# Antibody mutations against a bacterial RidA family protein

Target sequence: MSRTRCVSVSSNLGTVLASAHLTFDDVVKCNVFLVDMADFPALNEVYASHFREPFPARTTIGVASLPLGARVEIEMVAIAPSN

Starting antibody Fv, each chain numbered sequentially: VH: QVQLQQSGAELVKPGASVKLSCKASGYTYTRYRIYWVKQRPGQGLEWIGEIFVSAGVTNFNEKFKSKATLTVDKSSSTAYMQLSSLTSEDSAVYYCTRNRPLKYWGQGTLVTVSA VL: DIQMTQSPASLSVSVGETVTITCRASENIYNELAWYQQKQGKSPQLLVYAASFLADGVPSRFSGSGSGTQYSLKINSLQSEDFGSYYCQHSYKNTFTFGGGTKLEIK

In silico complex, binder last:
Amino acid sequence: MSRTRCVSVSSNLGTVLASAHLTFDDVVKCNVFLVDMADFPALNEVYASHFREPFPARTTIGVASLPLGARVEIEMVAIAPSN
Amino acid sequence: QVQLQQSGAELVKPGASVKLSCKASGYTYTRYRIYWVKQRPGQGLEWIGEIFVSAGVTNFNEKFKSKATLTVDKSSSTAYMQLSSLTSEDSAVYYCTRNRPLKYWGQGTLVTVSA
Amino acid sequence: DIQMTQSPASLSVSVGETVTITCRASENIYNELAWYQQKQGKSPQLLVYAASFLADGVPSRFSGSGSGTQYSLKINSLQSEDFGSYYCQHSYKNTFTFGGGTKLEIK
Repeated sequence: MSRTRCVSVSSNLGTVLASAHLTFDDVVKCNVFLVDMADFPALNEVYASHFREPFPARTTIGVASLPLGARVEIEMVAIAPSN
Repeated sequence: QVQLQQSGAELVKPGASVKLSCKASGYTYTRYRIYWVKQRPGQGLEWIGEIFVSAGVTNFNEKFKSKATLTVDKSSSTAYMQLSSLTSEDSAVYYCTRNRPLKYWGQGTLVTVSA
Repeated sequence: DIQMTQSPASLSVSVGETVTITCRASENIYNELAWYQQKQGKSPQLLVYAASFLADGVPSRFSGSGSGTQYSLKINSLQSEDFGSYYCQHSYKNTFTFGGGTKLEIK
């Protein structure tokens, strides 16, 4: 059993997972960091469109700033079989 | 290695029910999905539904909601699909697969509905 | 629901040729698209996931591309073992839809 942590500062979540040979079905936890909580409804709609119920556990918080001026950062923790 | 072993071919009469099995091996973690796919002879692939093994949560193609019932026995790592009220339209090969992007496929179970 | 249109439905080509198969979605599916190959009498096998990522063990003559609503599978220098059926599939917005398929036949 292998465990992988993927981090994105953009909304192209699928590409980040794919570069680690993972997909949304492999994700067990998401941590979401937003500079502006007014963006939460739009984020949540995109998030729900990629995952299937039951959704992975999620923590979403507002932060003062993110690196490189990003408005959203998403960390995903995934588990896949060891081949 | 992850392997999906499906139950053997079924010859059944119209109006009956059949229960197909899909046993997962080579993997003990239960946070995964089993997807079920139908293929009629000479036809394309059609999603039936899926089950999230650890919680038993299901999601169905609306076309199959009244046709298929999905269950799982976690202790044996076996997923089941029951097809009810069989007609000739249900004659097909049925596949199980694990997690997108559907890397692991069972060998398929042929169901033949014949009077 | 998001509609998938796969074309062509069939294609007759010779070994060594280059083939392109397309899938069009009725709305943006954000690269949540996979390609599968199915040989006669066998289970489908994954070729490409996330639009452009090659699955392990798939020869480099296969490639996926596209974004938004338009996606393609390309097979360079076709080999005799490449004949069979090809399907695209998306799973965006809690759906799970296969394209109609493309049968690739030897000319």

All structures and changes in binding described here are computed predictions, not measurements.

## Candidate 1

Problem: Light-chain Y30 grazes target H50, K93 shares a backbone hydrogen bond with target S49, and N94 brushes target S49 and R52. What does Y30G/K93Y/N94V do?

Solution: Predicted affinity falls, so the starting design remains the template. Light-chain Y93 hydrogen-bonds to target R3, but heavy-chain N99 loses target D25 and D26, which may outweigh that gain.

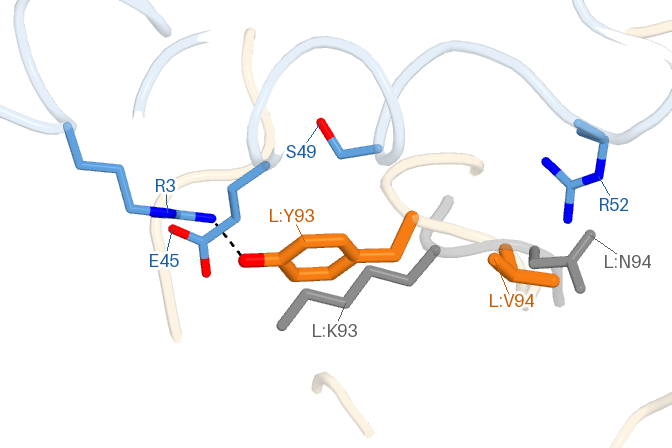
Light-chain K93Y/N94V, old side chains gray and new ones orange, with target R3, S49 and R52 in blue. Dashes in these pictures mark polar contacts in a single prediction; some don't hold up in repeat predictions, and the text doesn't count them.

## Candidate 2

Problem: Heavy-chain R31 only just reaches target V28. How does R31W fare?

Solution: Predicted affinity holds level, and the template stays. Tryptophan lies against target D26 and V28 and hydrogen-bonds to the D25 backbone, yet these contacts bring no clear benefit.

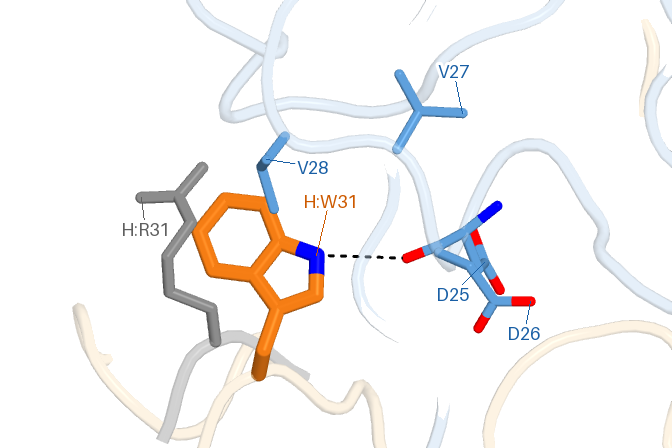
Heavy-chain R31W with target D25, D26 and V28.

## Candidate 3

Problem: Light-chain Y92 rests against target S49 and H50. What follows when Y92F removes its hydroxyl?

Solution: Predicted affinity rises, and Y92F enters the template. Phenylalanine keeps both contacts, while light-chain Y30 gains target V46. The site probably suits a ring with no polar group to strip of water.

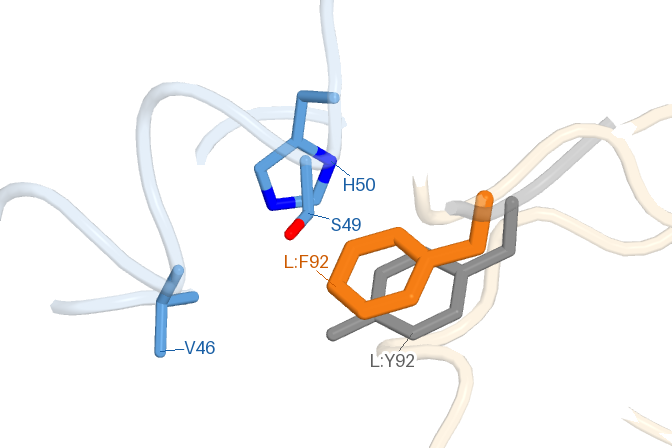
Light-chain Y92F with target V46, S49 and H50.

## Candidate 4

Problem: Light-chain F53 covers target T15 and A18, and the light-chain S91 and K93 backbones bond to target R52 and S49, respectively. Heavy-chain Y104 has no lasting contact. What about heavy-chain Y104F with light-chain F53Y/S91V/K93A?

Solution: The modelled interface deteriorates, and the set is dropped. Light-chain Y53 adds target S19, but light-chain V91 loses its bond and heavy-chain contacts with target D25, R52 and P54 lapse. No single mutation can be blamed.

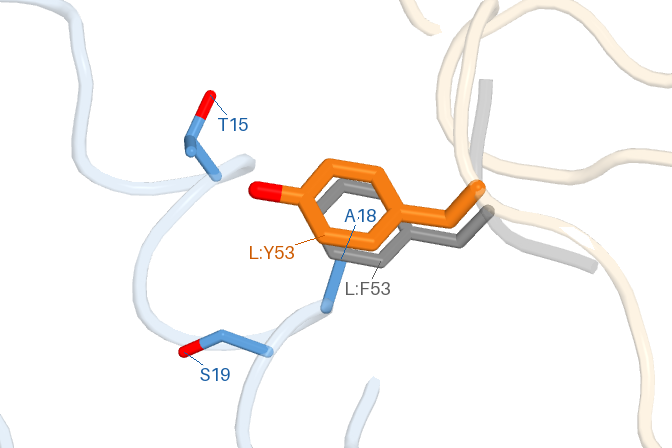
Light-chain F53Y with target T15, A18 and S19.

## Candidate 5

Problem: Heavy-chain P101 leans on target T23. Does P101G matter?

Solution: It is predicted to be harmless, but is not adopted. Glycine gives up the contact, suggesting that the proline ring contributes little.

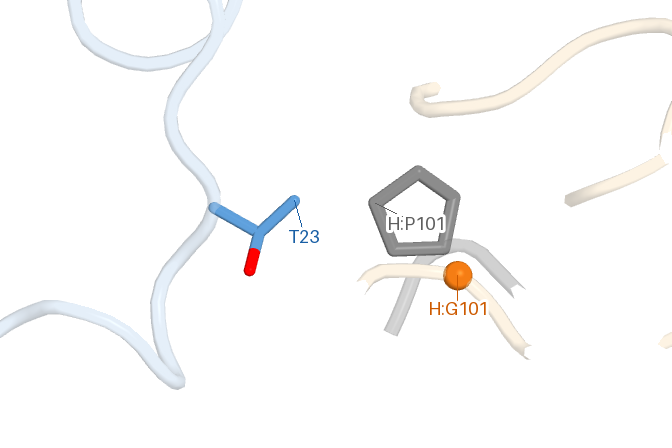
Heavy-chain P101G with target T23.

## Candidate 6

Problem: Heavy-chain N99 touches target D25, with which heavy-chain R100 forms a salt bridge amid several hydrogen bonds. Light-chain F53 meets target T15 and A18, and the light-chain T95 backbone bonds to target R52. How does heavy-chain N99D/R100M with light-chain F53Y/T95S compare?

Solution: It comes out far behind in the prediction and is discarded. No reliable binding arrangement emerges. Removing a positive charge and adding a negative one beside target D25 plausibly turns attraction into repulsion.

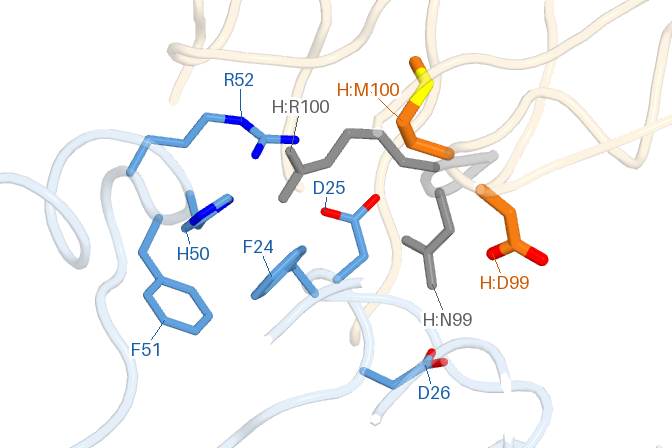
Heavy-chain N99D/R100M with target D25, D26, H50 and R52.

## Candidate 7

Problem: Heavy-chain Y29 contacts target M1 and I79, F52 target P54, and N99 target D25. The light-chain S91 backbone bonds to target R52. What comes of heavy-chain Y29I/F52Y/N99D with light-chain S91Y?

Solution: Predicted affinity falls sharply, and the template stands. The antibody cannot be placed with confidence. N99D again sets acid beside acid, a possible cause, though the other mutations may contribute.

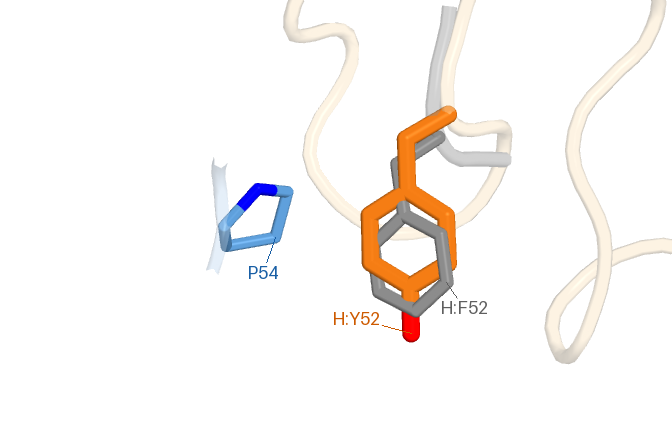
Heavy-chain F52Y with target P54.

## Candidate 8

Problem: Heavy-chain P101 still sits against target T23. What does the longer side chain of P101M bring?

Solution: The prediction is about even, so proline stays. Methionine merely skims target H21 and T23. As with glycine, the side chain here seems to matter little.

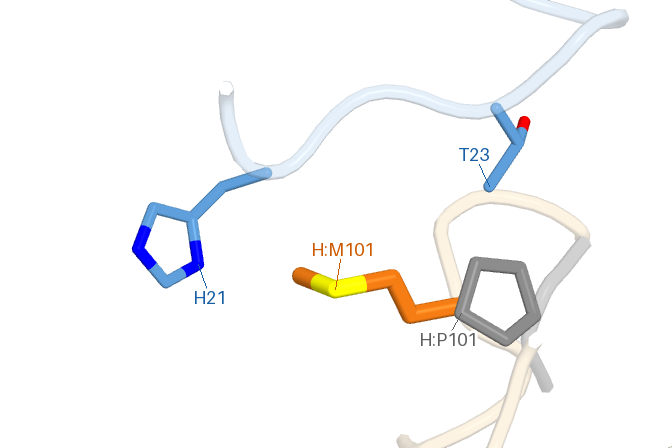
Heavy-chain P101M with target H21 and T23.

## Candidate 9

Problem: Heavy-chain R98 grazes target P81, heavy-chain Y104 lacks a stable contact, and light-chain F96 brushes target R52. What is the effect of heavy-chain R98K/Y104N with light-chain F96D?

Solution: Predicted affinity hardly moves, and the template is retained. Light-chain D96 forms a salt bridge with target R52, but heavy-chain Y35 and E50 stop packing against that arginine, perhaps cancelling the gain.

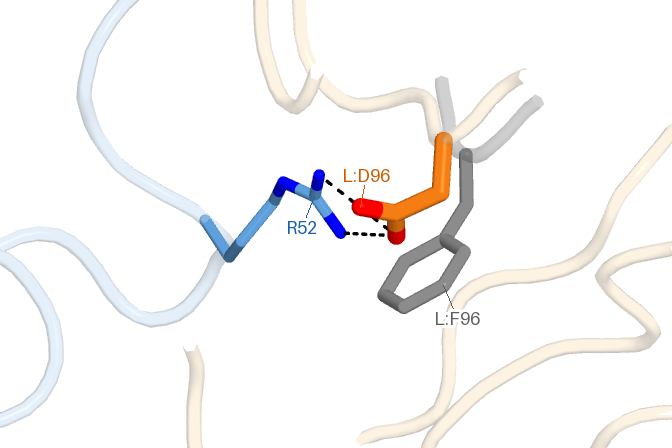
Light-chain F96D with target R52.

## Candidate 10

Problem: Heavy-chain A55 has no regular partner, heavy-chain P101 meets target T23, and light-chain N94 skims target S49, R52 and E53. How does heavy-chain A55Q/P101G with light-chain N94Q fare?

Solution: The modelled interface improves, making this the template. Heavy-chain Q55 reaches target P54, the light-chain Q94 backbone bonds to target R52, and heavy-chain L102 takes over target T23. Since P101G alone is neutral, one or both glutamines probably matter.

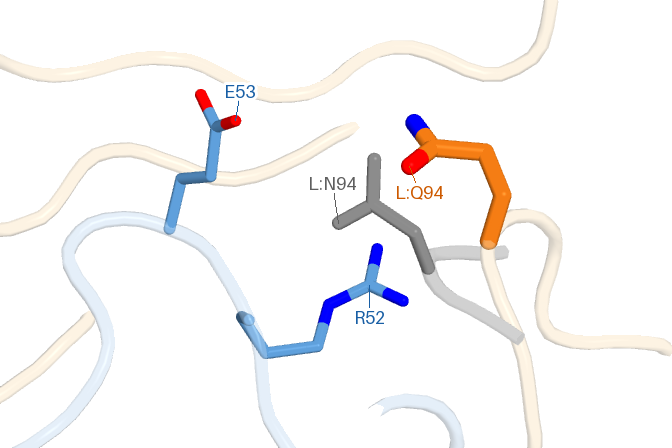
Light-chain N94Q with target R52 and E53.

## Candidate 11

Problem: Heavy-chain R31 contacts target V28, and V57 target E53 and P54. The light-chain K93 backbone bonds to target S49 and R52. What follows from heavy-chain R31M/V57M with light-chain K93Y?

Solution: The combination is predicted to be very harmful and is set aside. Both methionines preserve the earlier packing, while light-chain Y93 loses the bond to target R52. Such modest contact changes do not explain so large a drop.

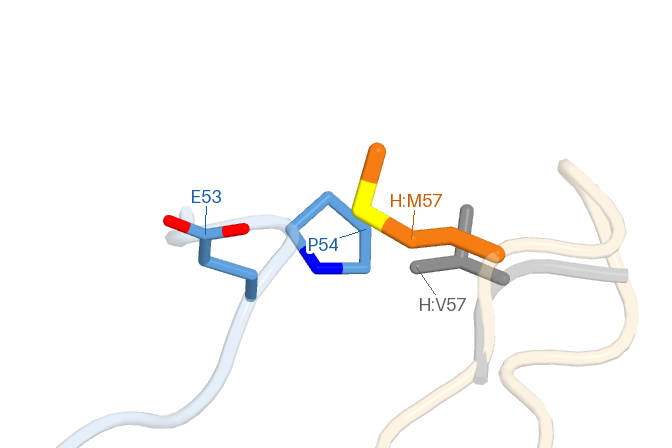
Heavy-chain V57M with target E53 and P54.

## Candidate 12

Problem: Heavy-chain R31 and V57 touch target V28, E53 and P54 as before, while heavy-chain R100 pairs with target D25 and bonds to the target H50 backbone. What does R31Y/V57G/R100G do?

Solution: Predicted affinity falls steeply, leaving the template in place. The complex has no dependable geometry. Glycine cannot supply arginine's salt bridge, and two new glycines may also loosen the loops.

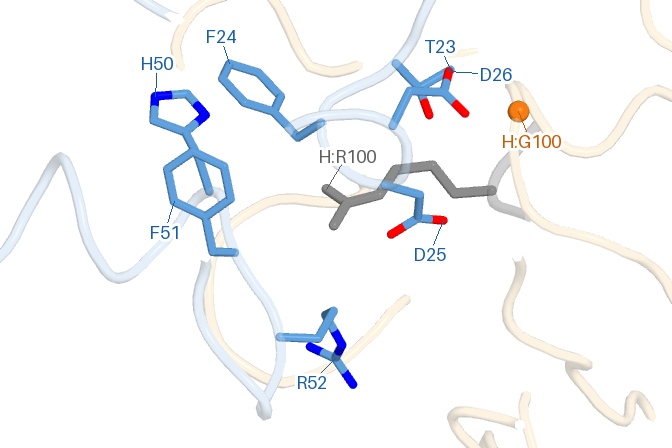
Heavy-chain R100G, overlaid on the template's pose, with target D25, H50 and R52.

## Candidate 13

Problem: Heavy-chain R31 touches target V28. Light-chain E32 contacts target F24 and hydrogen-bonds to target H50, and light-chain F92 covers target S49 and H50. How does heavy-chain R31H with light-chain E32K/F92Y compare?

Solution: The modelled interface deteriorates badly, and nothing is kept. Light-chain K32 loses target F24, light-chain Y92 loses target H50, and heavy-chain R100 loses its salt bridge. The charge reversal may be costly, but F92Y also undoes an earlier gain.

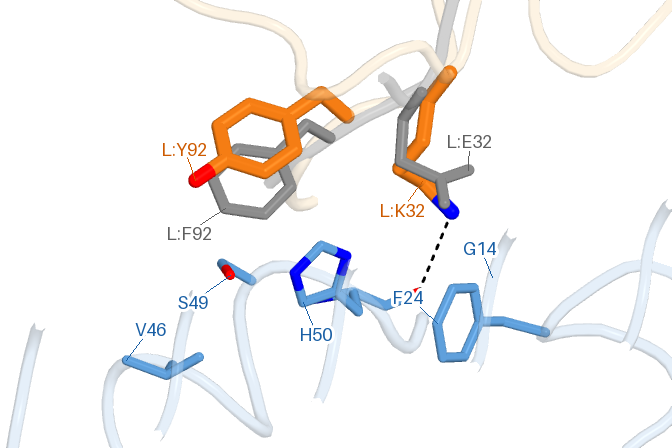
Light-chain E32K/F92Y with target F24, S49 and H50.

## Candidate 14

Problem: Light-chain Y30 rests on target V46, while light-chain S91 and heavy-chain G26 and T30 make no persistent contact. What about heavy-chain G26P/T30P with light-chain Y30V/S91R?

Solution: This candidate comes out ahead in the prediction and becomes the template. The antibody shifts: light-chain R91 forms a salt bridge with target D25, and light-chain V30 fits against target V7, S11 and H50. Both may help, and the prolines might stiffen their loop without touching the target, but no contribution is isolated.

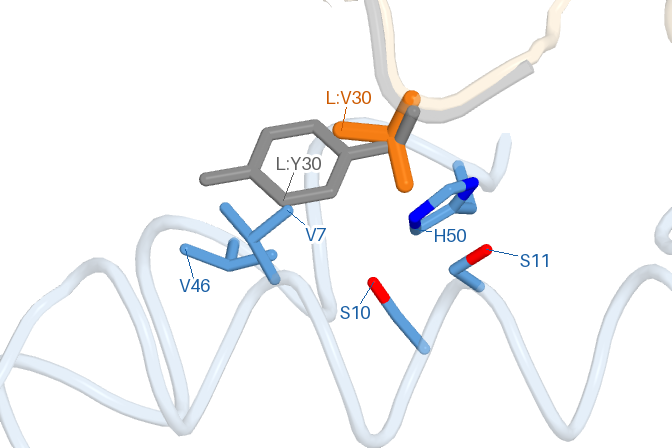
Light-chain Y30V with target V7, S11, V46 and H50.

## Candidate 15

Problem: Light-chain Y49, a framework residue, lies against target A18 and hydrogen-bonds to its backbone. What does Y49L change?

Solution: The mutation is predicted to be harmful, so tyrosine stays. Leucine touches target T23 instead, and heavy-chain R33 loses its salt bridge with target D25. Tyrosine's reach and hydroxyl probably anchor this edge.

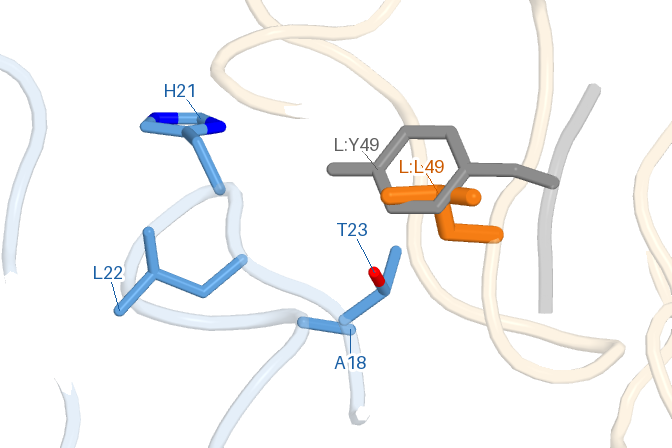
Light-chain Y49L with target A18, H21 and T23.

## Candidate 16

Problem: Heavy-chain Y35 brushes target D25 and R52. Light-chain T95 grazes that same arginine, and light-chain F96 presses against it. How does heavy-chain Y35W with light-chain T95S/F96V fare?

Solution: Predicted affinity rises, and all three join the template. The new residues scarcely meet the target, but heavy-chain N59 gains a hydrogen bond to the target E53 backbone, and heavy-chain N99 one to target D25. The benefit may be indirect, through repacking between the antibody chains.

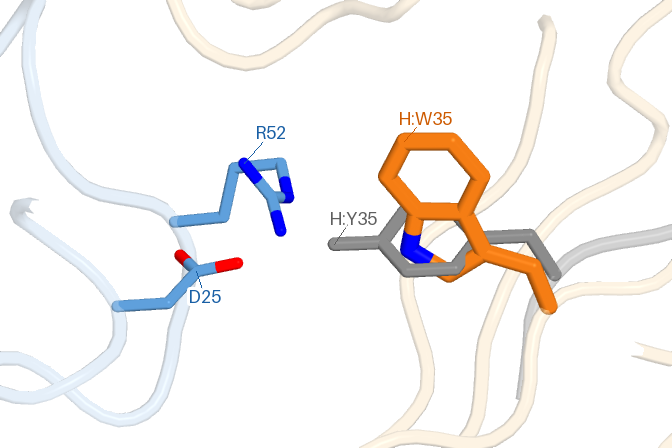
Heavy-chain Y35W with target D25 and R52.

## Candidate 17

Problem: Heavy-chain R100 now pairs with target D26, and light-chain R91 with target D25. Light-chain F53 covers target A18 and S19, and the light-chain K93 backbone bonds to target S49. What results from heavy-chain R100M with light-chain F53I/R91W/K93Q?

Solution: It lands far behind in the prediction and is rejected. Its placement on the target is uncertain, plausibly because both aspartates lose their positive partners.

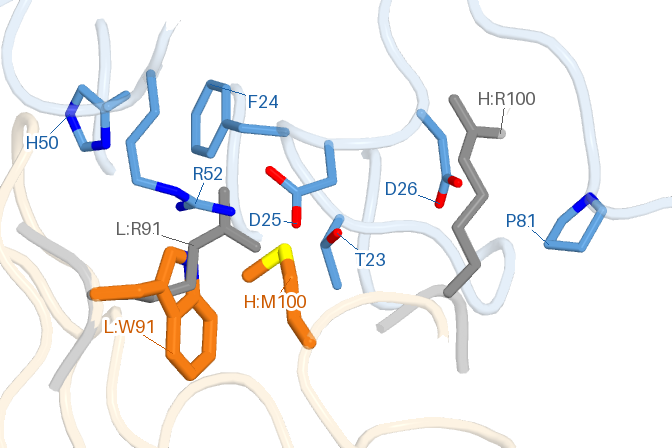
Heavy-chain R100M and light-chain R91W, overlaid on the template's pose, with target D25, D26 and R52.

## Candidate 18

Problem: Heavy-chain R33 hydrogen-bonds to the backbone of target R52 and E53. Light-chain F92 covers target S49 and H50, and light-chain K93, near target R3, bonds backbone to backbone with target S49. What does heavy-chain R33K with light-chain F92H/K93E do?

Solution: Predicted affinity falls greatly, and the template holds. Heavy-chain K33 pairs with target D25 but abandons the backbone bonds, while light-chain H92 loses target H50. Charge alone may not replace arginine's branched hydrogen-bonding group, though the mutations are not tested separately.

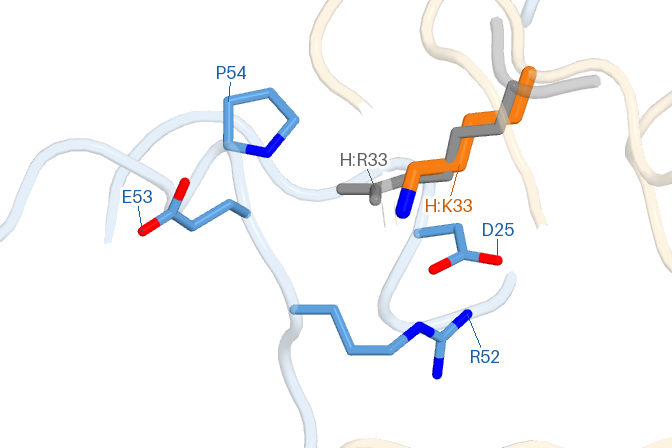
Heavy-chain R33K with target D25, R52 and E53.

## What this target wants

Candidate 16 is the best design, far ahead of the start in the prediction and with a confidently modelled interface. It carries heavy-chain G26P/T30P/Y35W/A55Q/P101G and light-chain Y30V/S91R/Y92F/N94Q/T95S/F96V.

Final sequence: VH: QVQLQQSGAELVKPGASVKLSCKASPYTYPRYRIWWVKQRPGQGLEWIGEIFVSQGVTNFNEKFKSKATLTVDKSSSTAYMQLSSLTSEDSAVYYCTRNRGLKYWGQGTLVTVSA VL: DIQMTQSPASLSVSVGETVTITCRASENIVNELAWYQQKQGKSPQLLVYAASFLADGVPSRFSGSGSGTQYSLKINSLQSEDFGSYYCQHRFKQSVTFGGGTKLEIK

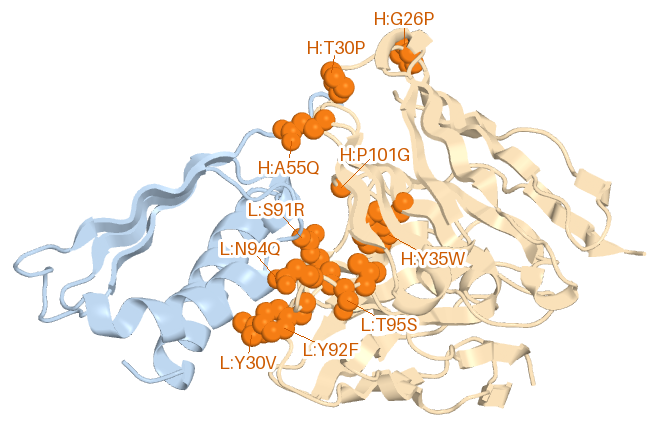
The final complex, with the target pale blue, the antibody pale orange and mutated side chains as orange spheres.

The predictions favor arginines at light-chain 91 and heavy-chain 100, facing target D25 and D26, with neutral heavy-chain N99 hydrogen-bonding alongside. Target R52 takes a salt bridge from heavy-chain E50 and a bond to its backbone from heavy-chain R33. Heavy-chain F52, Q55 and V57 supply packing around target P54.

Around target S49 and H50, the predictions favor light-chain phenylalanine at 92, the only gain shown by a lone mutation, with compact V30 and hydrogen-bonding E32 and Q94 from the same chain. Target A18 suits aromatic light-chain Y49 and F53. Heavy-chain 101 tolerates varied side chains.

The predictions disfavor leucine at light-chain 49. On evidence from combined mutations only, they also argue against removing heavy-chain R100, putting an acid at heavy-chain 99, reversing the charge of light-chain E32 or replacing light-chain K93.